Q: What surface of the target does the binder cover?

A: The target is an RNA-binding S4 domain-containing protein from Bacillota, and the modelled site spans a helical stretch and neighbouring strands and loops. The binder is an antibody Fv. All structures and binding changes here are computational predictions, not observations.

Q: These are the starting sequences.

Target: MRLDKFLQVSRLIRRRTVAQEFCQSGKIRQNGRVSKPGARVNPGDVLEIDFGWKVTRVRVLTVEHLGTEKMYEELTSS

Starting antibody: VH: EVQLVESGGGLVQPGGSLRLSCAASEFTLSDYAMSWVRQAPGKGLEWVSVIWLRGSTNYADSVKGRFTISRDNSKNTLYLQMNSLRAEDTGVYYCARHKGGRLDYWGQGTLVTVSS VL: DIQMTQSPSSLSASVGDRVTITCQASQDNIIEFNWYQQKPGKAPKLLIFDDTKLQTGVPSRFSASGSGTDFTFTISSLQPEDIATYYCHQYSISTMTFGQGTRLEIK

Modelled complex:
């Protein structure tokens, strides 16, 4: 699944156009590296999202959207 | 209670400079994104600048290249360095704290007057 | 930058009236949309955030709705203490902007 679609369907970023802007502007790290446009997301990936006012870290649990099931787990910062 | 106190406003001639300060209390300034917002007399609110949690900055186009936002975490203080001031920079300058994308606490403001 | 067109610029209404203020954004890449109240000589006060959520202590007569580029703020029954100027506010990835403001007066 594309990173921008994952962010939207997982509800980490409500709007797809905003998710695309985050991916394009280097606001997202995937497994420690700044993500590229069109990056693909796999279960086990660690995403770090810089919202400006906070940084959110998550582990991807699934890329299959099954209704109300959470697609990620939040990680505590260390 | 959370408090923000602006200072450093005053009368300055066009082309001049001022540095505004915003002293924060009851919270750690470096844990939050912080903004400056200004208001010309009788006019609306205009966002001026932000410093983000990781220290990057953004500016409104009207002040880009002339104004610099910064902070001193050891003093728990936000700054706005204003250079090449113009008459249209006249107004009350507020500092404000971000919670998410919203500004939940505002200072009382400091008046900047740019006039010959 | 996302521009905000707020309407009307001023409004006169009677106590008990339903008051509606609108904002239109030039683009839909908005992360958070908020509404502020400012009384003369005072700093702005947050009323509504993240499109529809009331800030703590804000009366239930205040509400907001909208999505995409069209946003609406409503006072269901105007009270005398609601005389103020109201601002919409958008937050996006690198910038934020306020609407021009709506000055609300009682007839």
């Amino acid at each position: 699944m594309r990173l921008d679609k994952f962010l939207q369907v997982s509800r980490l970023i409500r709007r797809r156009t905003v998710a695309q802007e985050f991916c394009q502007s280097g606001k997202i790290r995937q497994n420690g590296r700044v993500s590229k446009p069109g990056a693909r997301v796999n279960p086990g990936d660690v995403l770090e999202i810089d919202f400006g006012w906070k940084v959110t870290r998550v582990r991807v649990l699934t890329v299959e959207h099954l209704g109300t099931e959470k697609m990620y787990e939040e990680l505590t910062s260390s | 209670e959370v408090q923000l106190v602006e200072s450093g406003g005053g009368l300055v001639q066009p082309g001049g400079s001022l540095r505004l300060s915003c002293a924060a209390s009851e919270f750690t300034l470096s844990d939050y994104a912080m903004s400056w917002v200004r208001q010309a007399p009788g006019k609306g609110l205009e966002w001026v600048s932000v410093i983000w949690l990781r220290g990057s900055t953004n500016y409104a186009d009207s002040v880009k290249g002339r104004f610099t936002i910064s902070r001193d975490n050891s003093k728990n203080t936000l700054y706005l360095q204003m250079n090449s001031l113009r008459a249209e920079d006249t107004g009350v300058y507020y500092c404000a704290r971000h919670k998410g994308g919203r500004l939940d606490y505002w200072g009382q403001g400091t008046l900047v007057t740019v006039s010959s | 930058d996302i521009q905000m067109t707020q309407s009307p610029s001023s409004l006169s209404a009677s106590v008990g009236d339903r008051v509606t203020i609108t904002c239109q954004a030039s683009q839909d890449n908005i992360i958070e949309f908020n509404w502020y109240q400012q009384k003369p000589g005072k700093a702005p006060k947050l009323l509504i955030f993240d499109d529809t959520k009331l800030q703590t202590g804000v009366p239930s007569r205040f509400s907001a709705s909208g999505s995409g580029t069209d946003f609406t703020f409503t006072i269901s029954s105007l009270q005398p203490e609601d005389i103020a100027t109201y601002y919409c506010h958008q937050y996006s990835i690198s910038t934020m902007t306020f609407g021009q403001g709506t000055r609300l007066e009682i007839k």

How are residues named?

A: H: and L: mark the antibody's heavy and light chains, each numbered sequentially; target residues have no prefix. Each mutant is compared with the parent sequence, the best design so far.

Q: What happens with L:Asp51 to Tyr in CDR-L2 and L:Ile93 to Thr in CDR-L3?

A: The starting antibody has no reliable placement, so neither old residue has known partners. The mutant is predicted to bind more weakly and is dropped. It cannot be placed either, leaving the loss unexplained.

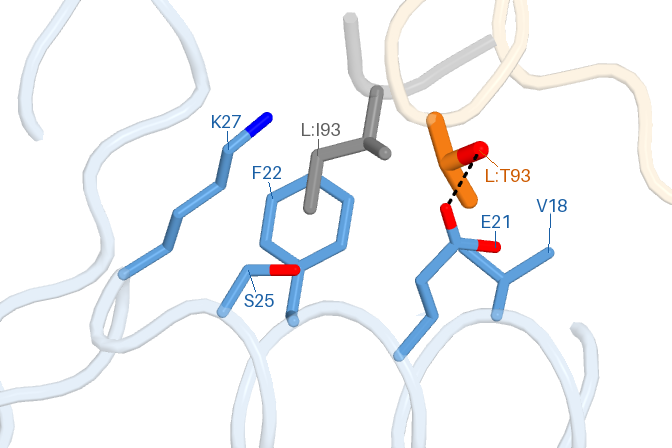
L:Ile93 to Thr near Val18, Glu21, Phe22, Ser25 and Lys27, with old side chains gray, new ones orange and target residues blue. Dashes in these pictures mark polar contacts in a single prediction; the description keeps to bonds found in a majority of the models.

Q: And L:Phe33 to Leu, in CDR-L1?

A: This phenylalanine has no assignable contacts. The change is predicted to be roughly neutral and is not kept. The binding mode remains uncertain.

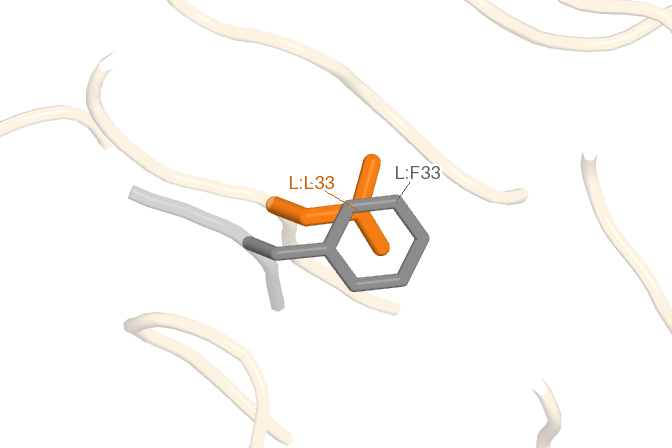
L:Phe33 to Leu, with no target residue close enough to draw.

Q: What about H:Leu53 to His and H:Arg54 to Ala in CDR-H2, with L:Asp51 to Glu and L:Ile93 to Arg?

A: Again, the old contacts are unknown. Predicted affinity falls, so the parent sequence stays. No trustworthy complex emerges to show which change matters.

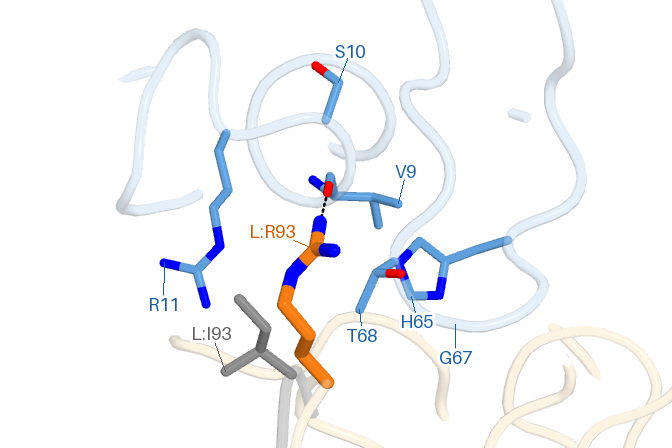
L:Ile93 to Arg, with the old binder laid onto the new pose, near Val9, Ser10, Arg11 and His65.

Q: What does L:Glu32 to Phe do in CDR-L1?

A: The glutamate has no established partner. This is a predicted gain, and the mutant becomes the parent sequence. The antibody now settles into a defined position, with L:Phe32 against Trp53. An aromatic ring probably suits that broad indole better than a carboxylate, which is costly to bury.

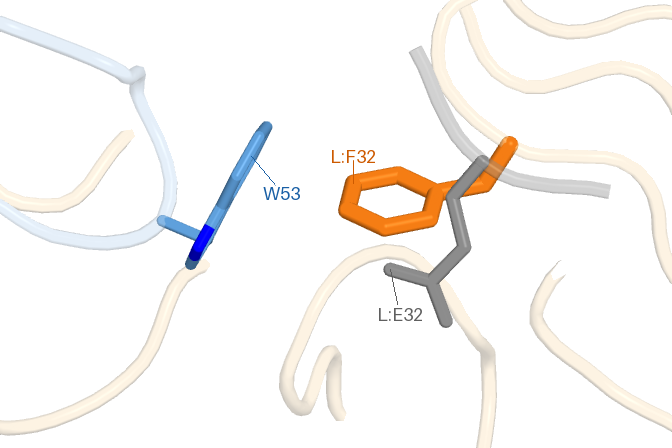
L:Glu32 to Phe beside Trp53.

Q: How does H:Arg54 to Asn fare?

A: The arginine forms a salt bridge with Glu48 and rests against Val55. A large predicted loss follows, and the change is discarded. The complex is no longer well defined. Short, neutral asparagine presumably supplies neither the charge nor the reach.

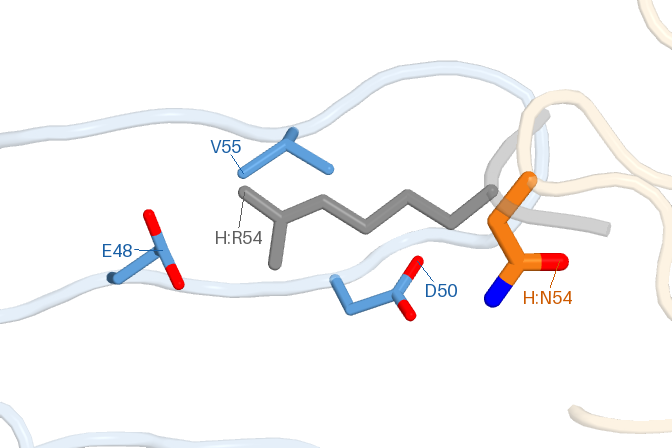
H:Arg54 to Asn near Glu48, Asp50 and Val55.

Q: And H:Leu53 to Ile with H:Arg54 to Ser?

A: The leucine lies against Trp53 and Lys54, its backbone hydrogen-bonded to that of Gly52; the arginine pairs with Glu48. This mutant is predicted to bind far more weakly, has no dependable placement and is dropped. Losing arginine could suffice, given the asparagine result, but the isoleucine's effect is not separated.

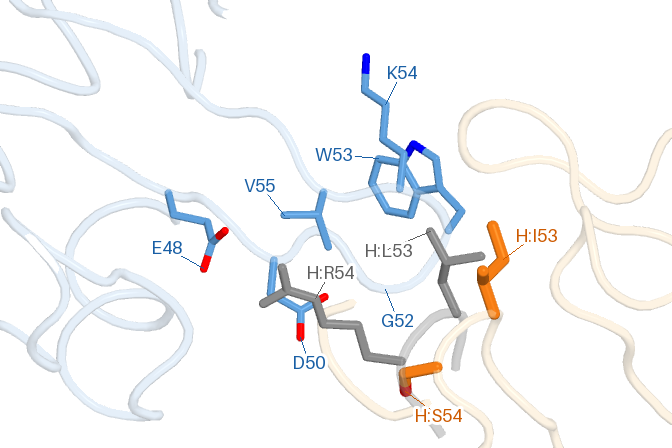
H:Leu53 to Ile and H:Arg54 to Ser near Glu48 and Gly52 through Val55.

Q: What about reversing a CDR-L1 charge, L:Asp28 to Lys?

A: The aspartate makes a backbone hydrogen bond to Arg15. The change is predicted to be deleterious and is not kept. Lysine only grazes Thr17, although L:Asn29 now meets Glu21 and L:Ile30 takes up a backbone bond to Arg15. A positive charge near that arginine may be unfavorable in this loop arrangement.

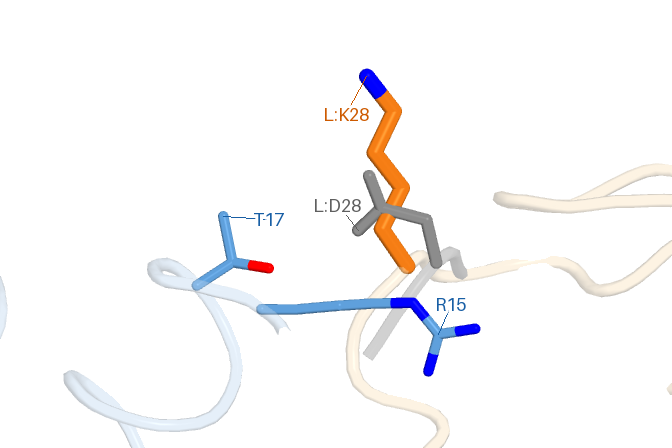
L:Asp28 to Lys near Arg15 and Thr17.

Q: Suppose H:Trp52 to Asn, L:Asp28 to Lys, L:Phe32 to Leu and L:Asp50 to Trp come together?

A: In the parent sequence, H:Trp52 covers Gly52, L:Asp28 bonds to Arg15, L:Phe32 contacts Trp53 and L:Asp50 brushes Arg14. Predicted affinity falls sharply, and none is retained. The antibody's position becomes uncertain. Removing aromatic rings around Gly52 and Trp53 is a plausible cause, though no single change can be blamed.

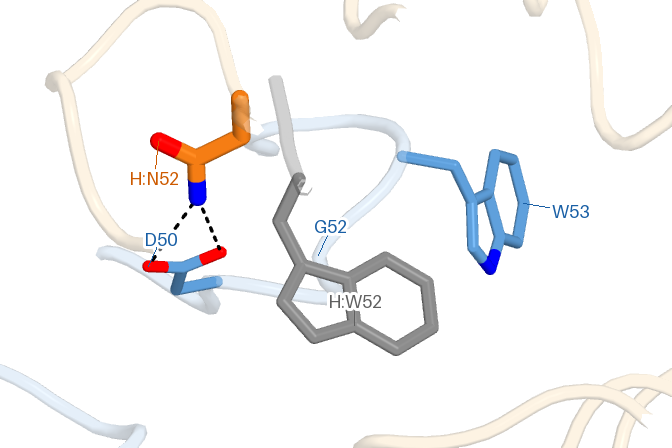
H:Trp52 to Asn near Asp50, Gly52 and Trp53.

Q: What of H:Leu53 to Phe with L:Tyr91 to Asp in CDR-L3?

A: Both old side chains touch Trp53, and the leucine also engages Gly52 and Lys54. The pair brings a large predicted loss and is set aside. No credible arrangement remains. Phenylalanine might crowd the target loop, or aspartate might put charge where Trp53 needs nonpolar cover.

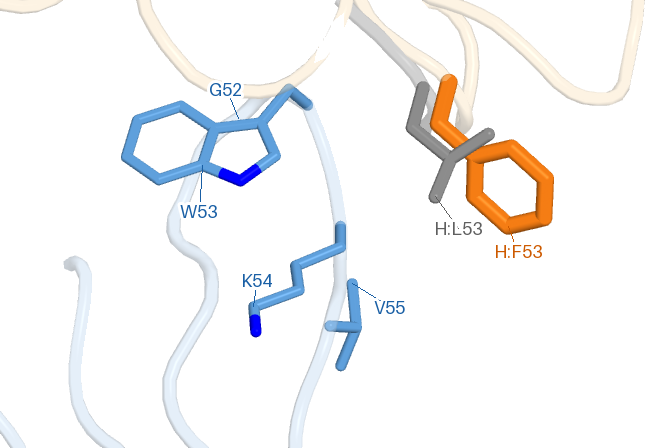
H:Leu53 to Phe, laid onto the earlier design's pose, near Gly52, Trp53, Lys54 and Val55.

Q: And H:Arg54 to Ser with L:Ile31 to Val in CDR-L1?

A: The arginine contacts Glu48 and Val55, while the isoleucine nestles among Val18, Phe22 and Trp53. The mutant is predicted to bind much more weakly, so the parent sequence stands. Placement is again unreliable. The missing arginine is a likely cause; the smaller valine's share is unknown.

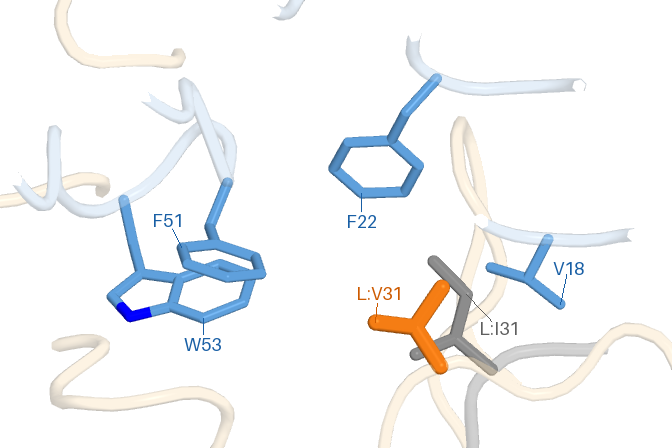
L:Ile31 to Val near Val18, Phe22, Phe51 and Trp53.

Q: How about L:Asp28 to Glu with L:Tyr91 to Phe?

A: The aspartate has its backbone bond to Arg15, and the tyrosine leans on Trp53. Predicted affinity falls, and both changes are dropped. The new residues preserve those interactions, but L:Ile31 loses contact with Trp53. Even conservative changes may loosen the fit around the indole.

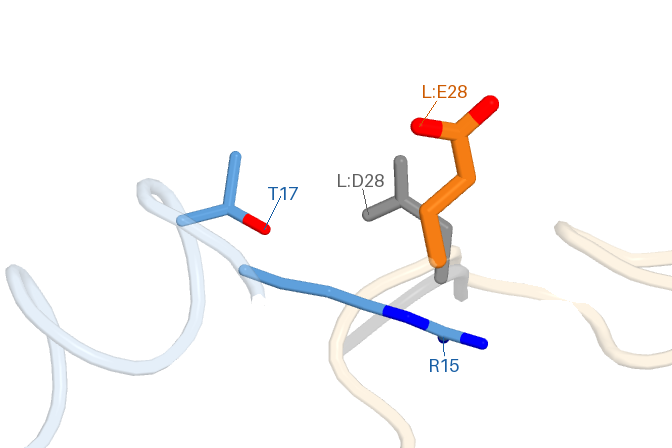
L:Asp28 to Glu near Arg15 and Thr17.

Q: What does H:Arg54 to Met do?

A: The arginine offers charge to Glu48 and nonpolar contact to Val55. The change is a predicted loss, milder than with asparagine, and is not kept. Methionine still reaches Val55 but cannot form the salt bridge, suggesting that both length and charge contribute.

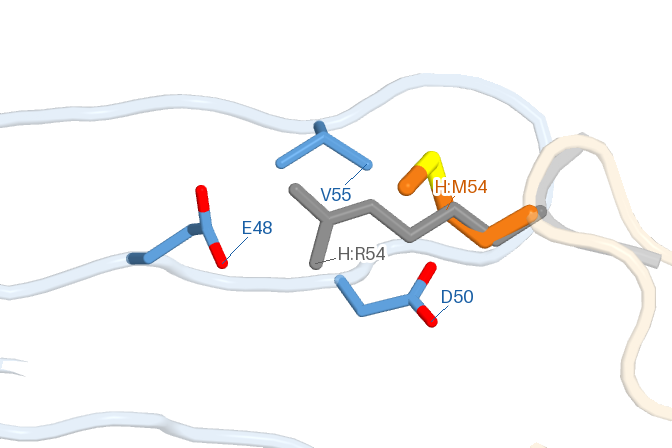
H:Arg54 to Met near Glu48, Asp50 and Val55.

Q: What about H:Gly100 to Asp in CDR-H3, with L:Asp28 to Lys, L:Ile30 to Tyr and L:Asp51 to Glu?

A: L:Asp28 bonds to Arg15, while H:Gly100, L:Ile30 and L:Asp51 only skim Trp53, Val18 and Arg14, respectively. This mutant is predicted to bind more tightly and becomes the parent sequence.

L:Glu51 forms salt bridges with Arg14 and Arg15, probably helped by its extra length. L:Tyr30 lies along Arg15 and makes a backbone hydrogen bond to it. L:Ile31 gains a backbone bond there too, but leaves Val18. H:Asp100 and L:Lys28 make only light contact. Better engagement of the arginines may explain the gain. Lysine alone was a predicted loss, so it may be a passenger or depend on its new neighbours.

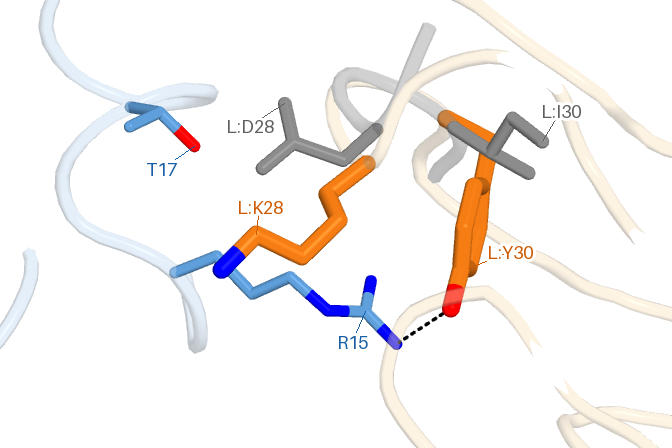
L:Ile30 to Tyr and L:Asp28 to Lys near Arg15 and Thr17.

Q: And H:Leu53 to Ile with L:Asp50 to Gln in CDR-L2?

A: The leucine engages Gly52, Trp53 and Lys54, and the aspartate now has a salt bridge with Arg14. The pair is predicted to be beneficial and is carried forward.

Isoleucine keeps the leucine's contacts, suggesting that its earlier pairing with serine suffered from the missing arginine. L:Gln50 hardly reaches Arg14, and L:Glu51 loses its bridge to Arg15. However, H:Asp100 gains a hydrogen bond to Trp53, and L:Phe32 now also meets Arg14. A better overall fit may outweigh the lost bridges, though neither change is isolated.

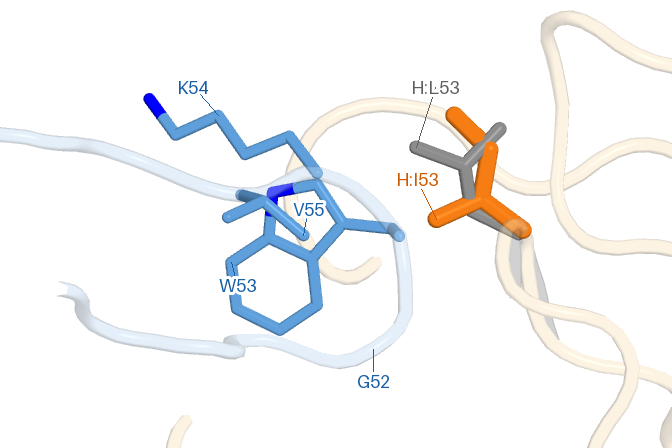
H:Leu53 to Ile near Gly52, Trp53, Lys54 and Val55.

Q: What happens with H:Gly101 to Asn in CDR-H3 and L:Phe32 to Arg?

A: The glycine just brushes Trp53, and the phenylalanine sits against Arg14 and Trp53. The pair is predicted to be strongly deleterious and is discarded. The complex loses its defined arrangement. The new arginine could repel Arg14, or asparagine could crowd Trp53.

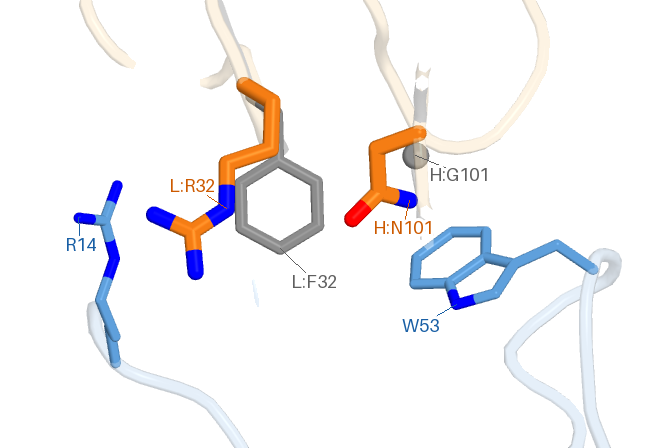
L:Phe32 to Arg and H:Gly101 to Asn near Arg14 and Trp53.

Q: Which design is best overall?

A: The one carrying H:Ile53, H:Asp100, L:Lys28, L:Tyr30, L:Phe32, L:Gln50 and L:Glu51. It is predicted to bind far more tightly than the start, with moderate confidence in its interface.

Final antibody: VH: EVQLVESGGGLVQPGGSLRLSCAASEFTLSDYAMSWVRQAPGKGLEWVSVIWIRGSTNYADSVKGRFTISRDNSKNTLYLQMNSLRAEDTGVYYCARHKDGRLDYWGQGTLVTVSS VL: DIQMTQSPSSLSASVGDRVTITCQASQKNYIFFNWYQQKPGKAPKLLIFQETKLQTGVPSRFSASGSGTDFTFTISSLQPEDIATYYCHQYSISTMTFGQGTRLEIK

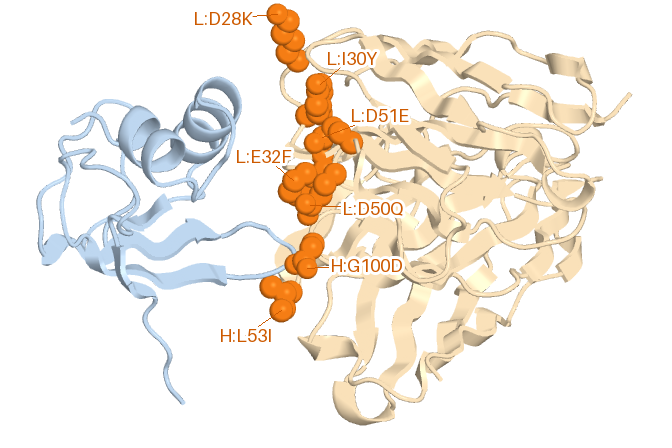
The final complex, with target pale blue, binder pale orange and side chains that differ from the start as orange spheres.

Q: What does this target want from a binder?

A: The predictions favor enclosing Trp53 with aromatic and aliphatic side chains: L:Phe32, L:Tyr91, L:Ile31, H:Ile53 and H:Ala33, plus a hydrogen bond from H:Asp100. H:Trp52 covers Gly52, whose backbone pairs with that of H:Ile53. L:Ile31 and L:Ile93 offer nonpolar surface to Phe22.

At the edges, they favor a long, positive H:Arg54 for Glu48 and Val55, an acidic L:Glu51 for Arg14, and L:Tyr30 along Arg15. Changes made alone support L:Phe32 and H:Arg54 most directly; the rest depends on combinations and modelled contacts.

The predictions argue against shortening or neutralizing H:Arg54, putting charge at L:32, and stripping the aromatic cover from Trp53. They also caution against maximizing salt bridges at the expense of the fit around that tryptophan.